Antibody Fv variants against an excisionase family protein

The target was a DNA binding domain-containing protein of the excisionase family: MTDDLLTAGEVAARLRATPRFVRRLVAERRIAYVKVGRLVRFEPAAVAAYIEANRVVPTSRAKLRRQFGVVA

The starting Fv, numbered sequentially along its heavy (H:) and light (L:) chains, was: VH: QVQLQQSGPRLVRPSQTLSLTCAISGDSISAELDAWSWIRQSPSRGLEWLGRTSPYSKKHNEYAVSVKSRITVNPDTSRNQFTLQLNSVTPEDTALYYCARRTVDDDDTRKYYWGQGTLVTVSS VL: QSALTQPASVSGSPGQSITISCTGTSSNIGKYNYVTWYQQHPDKAPKVLLYYNDLRPSGVSSRFSGSKSGNTASLTISGLQAEDQADYHCSSAASNNQRVFGGGTKLTVL

In silico complex, binder last:
């Protein structure tokens, strides 16, 4: 159970970001979190969901070929 | 410097209770931030998790199924100690016993500390 | 019989990279993201190298890295050094709030 919850520092490490960035995500409601008393904690699934929601896929070679005549 | 110091008997007879103590120096036990574990090691079974506390549920310890009926772990924040009691021991409980502390602050990664181990022999 | 399978031994030369595998099932490694790796020198307590699959505790060298794919976790040690010669263990969360260990891997640095 307790091993299931991450701190802001651990989320930051997984995202290769800072704890300040993670606190901003919380304030802007861009990542799901859990309150344990006054502590802010994160389920690993919430971190995975954040990553998936912000995934940017590369432009496909077919799309580039149609638009610009270039194979990517 | 934070250290975990283990104490307890090295020889216990079958059917008796094994009691081990793990004391922390250089820091205080935090019921809110710490998880405390007992882990044992033997040549035949390797490392074996026995049980732990949970900082998010102070009333609910987790125990390995193999020892659940015989084990109790107890944090004592007032004495900076964490104890193990294992009832009704058999020679199969002969092992090197470790206590371990995991702690974490809001913005930090986890920190881990281990006692140096206590070799316990269960024998007549 | 360990719930998680590790090779009994691996070897490498100074400066090389080596990888140690830890294979479980869909009820432990495949289900949870709580693989922990430990280094243990002779007559010493284990030391946590990685937790939650790939996070390093404070003070652990970035030469140690972790990954997981399906039911198999891997520890990679880059830039192998003589002091890396030790036993390496893995553990994982498992069903019913259990935690299980691998059998250990002896790393020899040649």
């Amino acid at each position: 159970m307790t091993d299931d919850l991450l701190t802001a520092g651990e989320v930051a490490a997984r995202l290769r970001a800072t704890p300040r960035f993670v606190r901003r995500l919380v304030a802007e409601r861009r990542i799901a979190y859990v309150k344990v008393g006054r502590l802010v904690r994160f389920e690993p699934a919430a971190v995975a969901a954040y990553i998936e929601a912000n995934r940017v896929v590369p432009t496909s070679r077919a799309k580039l070929r149609r638009q610009f005549g270039v194979v990517a | 410097q934070v250290q975990l110091q283990q104490s307890g008997p090295r020889l216990v007879r079958p059917s008796q209770t094994l009691s081990l103590t793990c004391a922390i120096s250089g820091d205080s036990i935090s019921a809110e931030l710490d998880a405390w574990s007992w882990i044992r090691q033997s040549p035949s079974r390797g490392l074996e998790w026995l049980g732990r506390t949970s900082p998010y549920s102070k009333k609910h310890n987790e125990y390995a199924v193999s020892v659940k009926s015989r084990i109790t772990v107890n944090p004592d924040t007032s004495r900076n100690q964490f104890t193990l009691q294992l009832n009704s021991v058999t020679p199969e409980d002969t092992a090197l016993y470790y206590c371990a502390r995991r702690t974490v602050d809001d913005d930090d990664t986890r920190k881990y500390y281990w006692g140096q181990g206590t070799l316990v022999t269960v024998s007549s | 019989q360990s719930a998680l399978t590790q090779p009994a031994s691996v070897s490498g030369s100074p400066g090389q990279s080596i990888t140690i595998s830890c294979t479980g099932t869909s009820s432990n490694i495949g289900k949870y993201n709580y693989v922990t790796w430990y280094q243990q020198h002779p007559d010493k307590a284990p030391k946590v190298l990685l937790y939650y699959n790939d996070l390093r505790p404070s003070g652990v060298s970035s030469r140690f890295s972790g990954s997981k794919s399906g039911n198999t976790a891997s520890l990679t040690i880059s830039g192998l050094q003589a002091e890396d010669q030790a036993d390496y263990h893995c553990s994982s969360a498992a069903s019913n709030n259990q935690r299980v260990f691998g059998g250990g891997t002896k790393l020899t640095v040649l």

All structures and effects on binding were computed predictions, and none was measured.

The predicted affinity conferred by H:Arg102 to Gln fell far below that of the starting design, which remained the baseline. This CDR-H3 arginine had formed a salt bridge with target Asp3. With glutamine, no reliable model of the complex emerged. A neutral amide cannot supply the missing charge, which suggested that this acidic part of the target needed a positive partner.

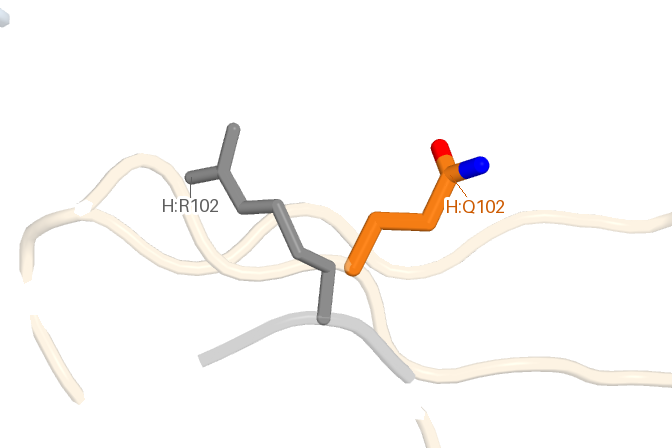
H:Arg102 to Gln, with the old binder laid onto the new pose, the old side chain gray and the new one orange; target residues, blue in other close-ups, were too distant to draw. These views use one predicted model apiece and draw its polar contacts as dashes; the text counts only contacts that most of the models share.

L:Tyr52 to Lys counted as a large loss for predicted binding. In CDR-L2, the tyrosine had rested against target Leu6 while its backbone hydrogen-bonded to target Arg14. The lysine variant could not be placed on the target with confidence. Losing the ring probably removed useful packing, and a positive charge near that arginine may have added repulsion.

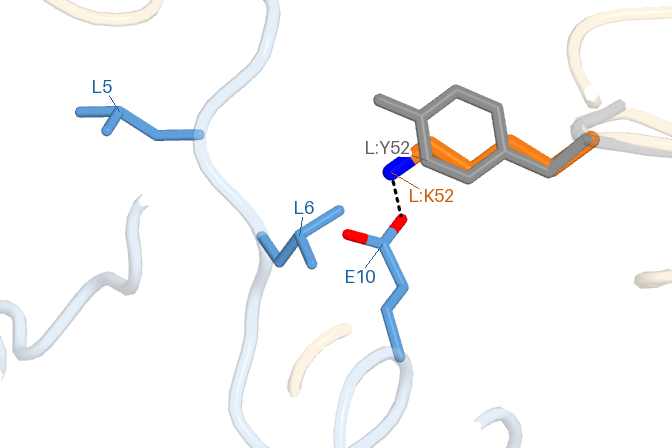
L:Tyr52 to Lys, with the old binder laid onto the new pose, near target Leu5, Leu6 and Glu10.

Together, H:Leu33 to Gln and L:Leu55 to Gln weakened predicted binding. H:Leu33, in CDR-H1, had only grazed target Leu39 and Arg41, whereas L:Leu55, in CDR-L2, had packed against target Glu10 and Arg14. The variant's binding position was uncertain. Making both side chains polar may have cost nonpolar packing, but their effects could not be separated.

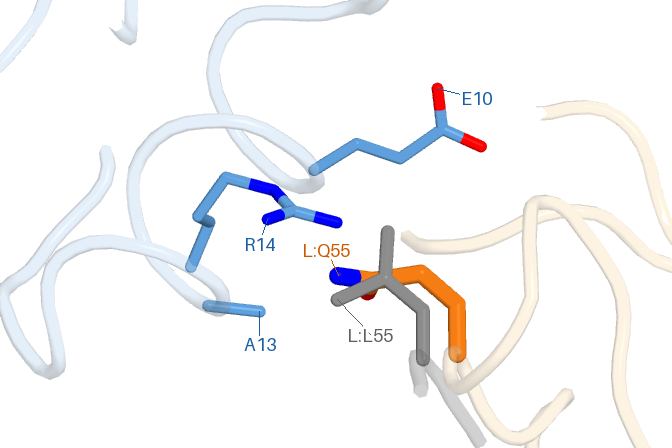
L:Leu55 to Gln beside target Glu10, Ala13 and Arg14.

The framework substitution L:Tyr51 to Val came next, and the outcome was a decline in predicted binding. Tyrosine had both lain against target Glu10 and hydrogen-bonded to it. The variant gave no dependable pose, perhaps because valine has neither the reach of the ring nor a hydroxyl to offer the carboxylate.

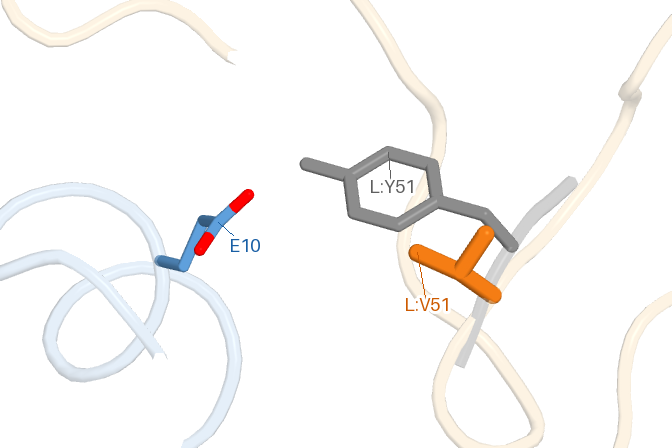
L:Tyr51 to Val with target Glu10.

Introduced into CDR-L1, L:Tyr34 to Phe left the predicted affinity about the same and was not kept. The ring stayed against target Pro44 and exchanged target Asp3 for Asp4. Elsewhere, L:Arg99 gained a salt bridge to target Asp4, while H:Asp106 and H:Asp107 lost theirs to target Arg41 and Arg23, respectively. The tyrosine hydroxyl appeared dispensable.

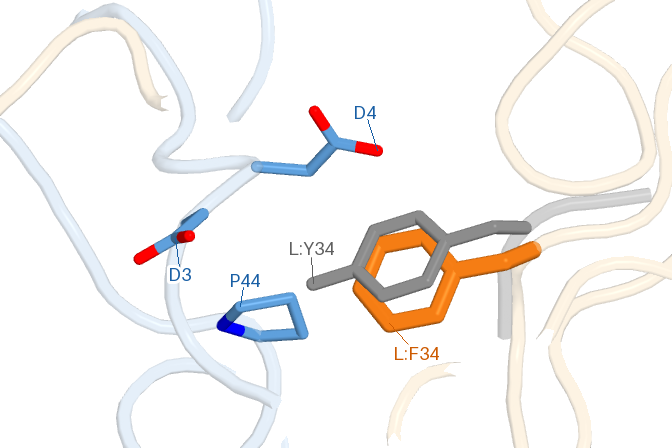
L:Tyr34 to Phe beside target Asp3, Asp4 and Pro44.

For the L:Asn53 to Val variant, the modelled strength of binding held roughly steady, and the baseline was unchanged. Neither side chain at this CDR-L2 position made a lasting contact with the target, which probably explained the tolerance. H:Leu33 settled against target Leu39 without evident benefit.

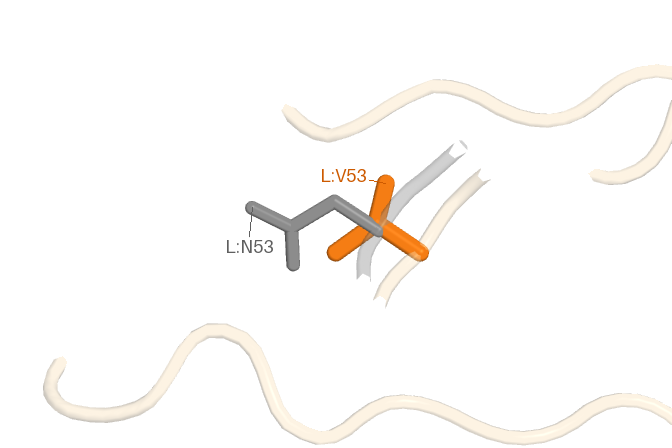
L:Asn53 to Val, with no target residue close enough to draw.

The predicted affinity conferred by L:Tyr34 to Trp far exceeded that of the baseline, and this variant became the new baseline. Tyrosine had touched target Asp3 and Pro44, whereas tryptophan lay against target Asp4, Leu6 and Pro44. Its larger ring system plausibly covered the nonpolar leucine and proline surface more fully. The Fv also shifted, bringing H:Glu32 against target Val36, H:Tyr56 against target Val34 and H:Asp108 against target Thr7. The gain came despite the loss of the H:Asp106 and H:Asp107 salt bridges.

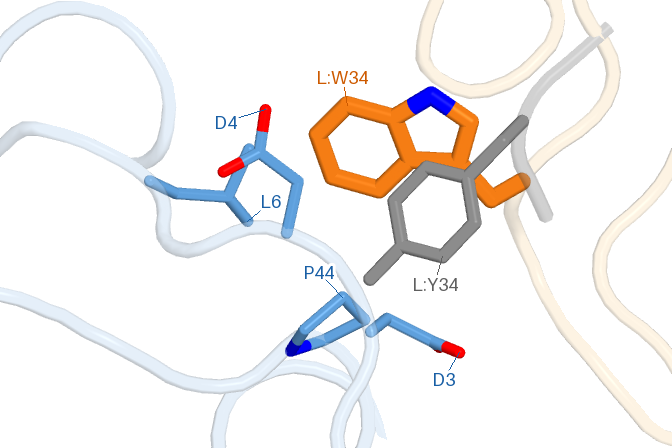
L:Tyr34 to Trp among target Asp3, Asp4, Leu6 and Pro44.

H:Tyr56 to Glu with L:Ala93 to Leu was a setback for predicted binding relative to the new baseline. In CDR-H2, tyrosine had packed against target Leu5 and Val34. Glutamate hydrogen-bonded to the backbone of target Leu5, but lost the valine contact and put a negative charge near target Asp4, a likely source of repulsion. In CDR-L3, leucine reached target Thr2, where alanine had only brushed target Met1 and Asp3. Either substitution could have contributed to the decline.

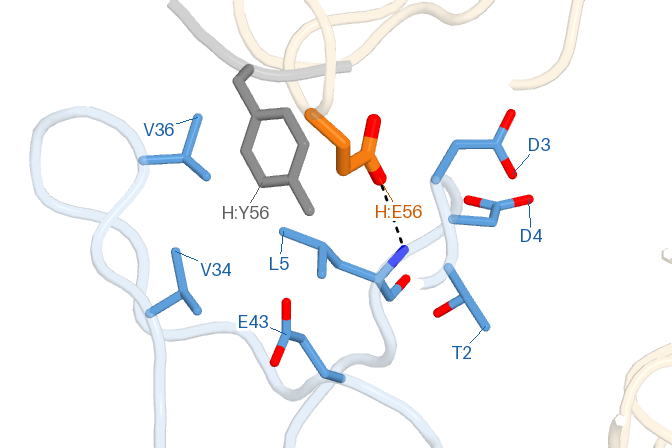
H:Tyr56 to Glu with nearby target residues, including Asp3, Asp4, Leu5 and Val34.

L:Tyr52 to Asp greatly weakened predicted binding. In this baseline, the tyrosine packed against target Leu6, Arg14 and Pro44. Aspartate might in principle have paired with the arginine, but no convincing complex was obtained. A short, charged side chain seemed a poor replacement for a broad packing surface.

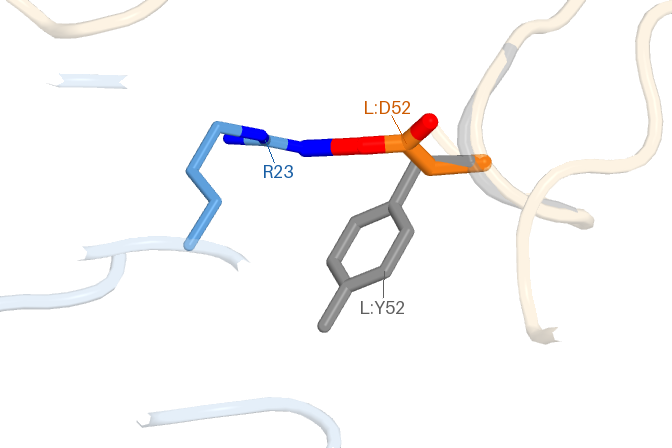
L:Tyr52 to Asp, with the old binder laid onto the new pose, near target Arg23.

The same position then received L:Tyr52 to Leu, and the result was a steep decline in predicted binding. Leucine retained the contact with target Leu6 and its own backbone hydrogen bond to target Arg14, but no longer packed against that arginine or target Pro44. H:Tyr56 also lost touch with target Val34. Hydrophobicity alone was apparently insufficient without the shape and reach of tyrosine.

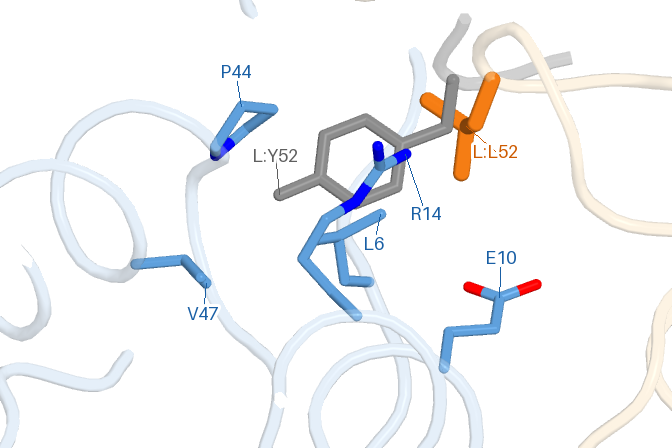
L:Tyr52 to Leu among target Leu6, Glu10, Arg14, Pro44 and Val47.

Introduced together, H:Tyr56 to Trp and L:Tyr52 to Ile severely compromised the computed affinity. The heavy-chain tryptophan lay against target Thr7 and Arg41 in place of Leu5 and Val34. Isoleucine, like leucine before it, gave up packing against target Arg14 and Pro44, and L:Trp34 lost its contact with that proline too. The resemblance made the light-chain substitution a likely cause, leaving the effect of H:Trp56 unresolved.

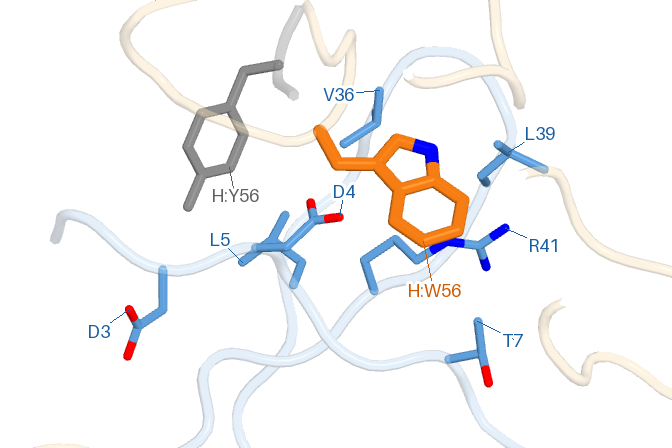
H:Tyr56 to Trp with nearby target residues, including Leu5, Thr7 and Arg41.

For the variant carrying H:Arg110 to Leu and L:Asn97 to Ile, the predicted strength of binding shrank sharply. The CDR-H3 arginine had formed salt bridges with target Asp4 and Glu10 and a hydrogen bond to the backbone of target Leu5. The CDR-L3 asparagine had hydrogen-bonded to the backbone of target Thr2. No trustworthy pose remained, plausibly because neither nonpolar side chain could make those interactions, though the share of each was unknown.

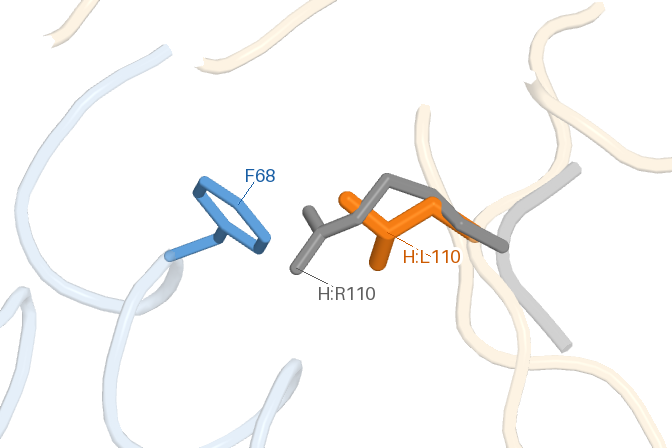
H:Arg110 to Leu, with the old binder laid onto the new pose, near target Phe68.

The predicted affinity conferred by L:Ala93 to Arg trailed that of the baseline. Alanine had hardly reached the target, while arginine packed against target Met1 and formed a salt bridge with target Asp4. However, the pose shifted, H:Arg102 lost its own bridge to that aspartate, and H:Glu32 and H:Tyr56 parted from target Val36 and Val34. The added arginine may have competed for a charge that already had a partner.

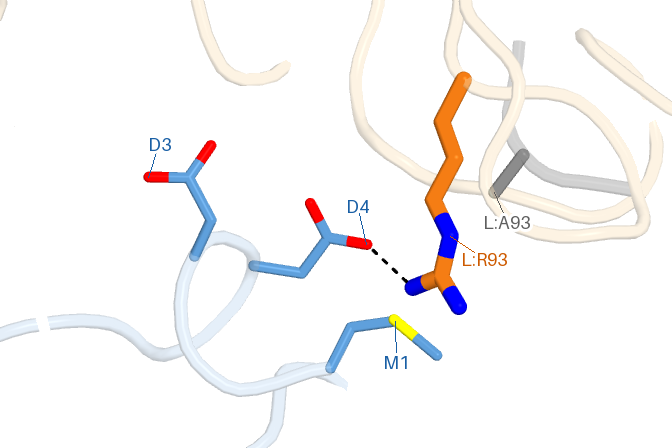
L:Ala93 to Arg beside target Met1, Asp3 and Asp4.

L:Trp34 to Tyr with L:Tyr52 to Leu amounted to a major loss for modelled binding. The restored tyrosine touched target Pro44 but no longer Asp4 or Leu6, and leucine kept only its backbone hydrogen bond to target Arg14. The Fv moved, and neither position now covered target Leu6. This agreed with the earlier single substitutions, which had favored L:Trp34 and L:Tyr52.

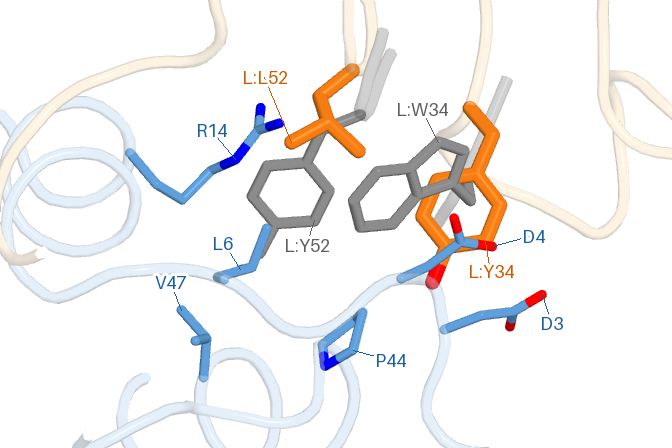
L:Tyr52 to Leu and L:Trp34 to Tyr with nearby target residues, including Asp4, Leu6, Arg14 and Pro44.

H:Tyr56 to Asn and L:Trp34 to Leu together greatly weakened predicted binding. In a shifted pose, asparagine met target Val36 instead of Leu5 and Val34, while leucine lay against target Asp3 and Asp4 and missed Leu6 and Pro44. H:Arg102 switched from target Asp4 to Asp3. Removing both aromatic side chains probably left nonpolar surface uncovered, although neither substitution was tested alone.

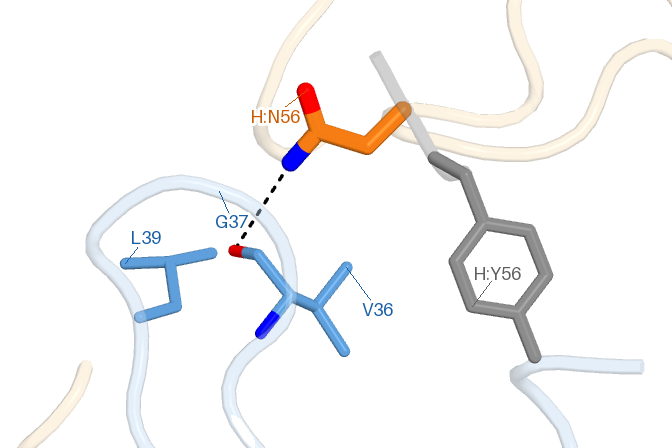
H:Tyr56 to Asn, with the old binder laid onto the new pose, near target Val36, Gly37 and Leu39.

H:Leu33 to Glu was combined with L:Asn33 to Asp, and the outcome was an improvement in predicted binding, so both entered the baseline. Where leucine had only skimmed the target, glutamate packed against target Leu39 and formed a salt bridge with target Arg41. The CDR-L1 aspartate stayed peripheral, just reaching target Pro44 as well as the Ala48 that asparagine had brushed. H:Glu32 lost its contact with target Val36. The new salt bridge was a plausible source of the gain, but no variant isolated it.

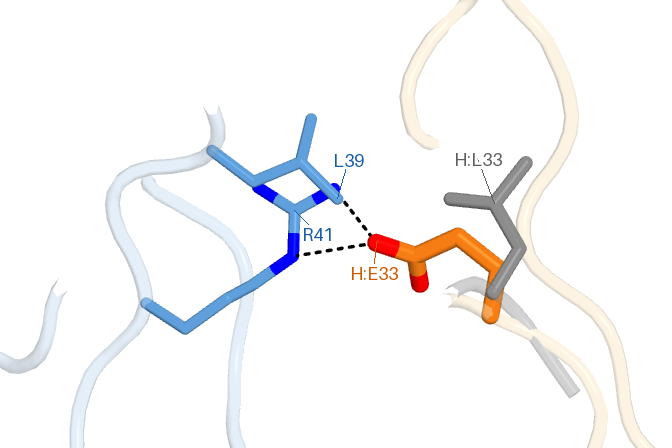
H:Leu33 to Glu beside target Leu39 and Arg41.

Introduced into this baseline, H:Arg52 to Tyr and L:Tyr52 to Phe gave a much lower predicted affinity. The CDR-H2 arginine had held target Asp3 through packing, a salt bridge and a hydrogen bond to its backbone. L:Tyr52 had by then added a side-chain hydrogen bond to target Arg14, which phenylalanine cannot make. The complex could not be modelled reliably, and the missing charge, the missing hydroxyl or both may have been responsible.

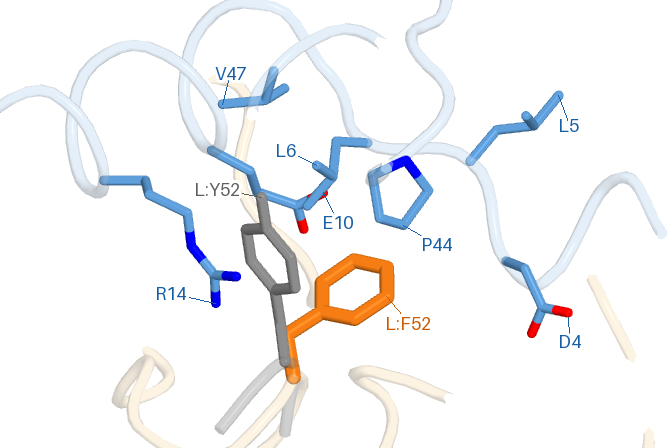
L:Tyr52 to Phe with nearby target residues, including Leu6, Glu10, Arg14 and Pro44.

For the H:Arg110 to His and L:Tyr52 to Met variant, the computed strength of binding dropped steeply. The arginine had bridged target Asp4 and Glu10, and the tyrosine had covered target Leu6, Arg14 and Pro44. The new pose was too uncertain to assign contacts. Histidine is shorter and mostly neutral, and methionine has neither ring nor hydroxyl, so both were plausible contributors.

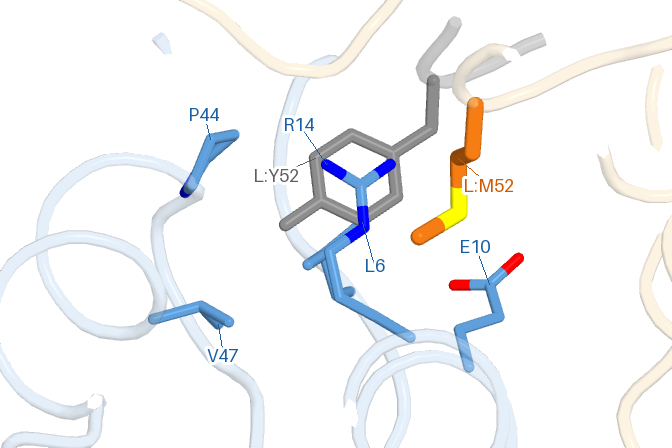
L:Tyr52 to Met among target Leu6, Glu10, Arg14, Pro44 and Val47.

The best design overall carried L:Tyr34 to Trp, H:Leu33 to Glu and L:Asn33 to Asp. It was predicted to bind far better than the starting Fv, with moderate confidence in the modelled interface. Its sequence was: VH: QVQLQQSGPRLVRPSQTLSLTCAISGDSISAEEDAWSWIRQSPSRGLEWLGRTSPYSKKHNEYAVSVKSRITVNPDTSRNQFTLQLNSVTPEDTALYYCARRTVDDDDTRKYYWGQGTLVTVSS VL: QSALTQPASVSGSPGQSITISCTGTSSNIGKYDWVTWYQQHPDKAPKVLLYYNDLRPSGVSSRFSGSKSGNTASLTISGLQAEDQADYHCSSAASNNQRVFGGGTKLTVL

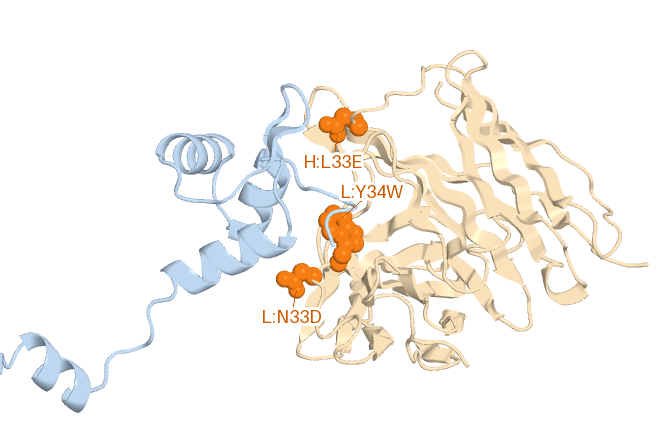
The final complex, with the target pale blue, the binder pale orange and the substituted side chains H:Glu33, L:Asp33 and L:Trp34 as orange spheres.

Against this target, the predictions favored broad aromatic packing over target Leu6 and Pro44, supplied by L:Trp34 and L:Tyr52. Tryptophan outperformed the smaller rings at the first position, and every variant that replaced the second fared far worse. They also favored keeping L:Tyr51 against target Glu10, and arginines facing the acidic residues: H:Arg102 at target Asp4 and, on the evidence of paired substitutions, H:Arg110 at target Asp4 and Glu10 and H:Arg52 at target Asp3. Paired substitutions likewise supported an acidic H:Glu33 beside target Arg41, H:Tyr56 against target Leu5 and a nonpolar L:Leu55. The predictions argued against shrinking the interface aromatics, neutralizing those arginines, placing an acid next to target Asp3 and Asp4, or adding an arginine at L:Ala93, where a new salt bridge came at the cost of existing contacts.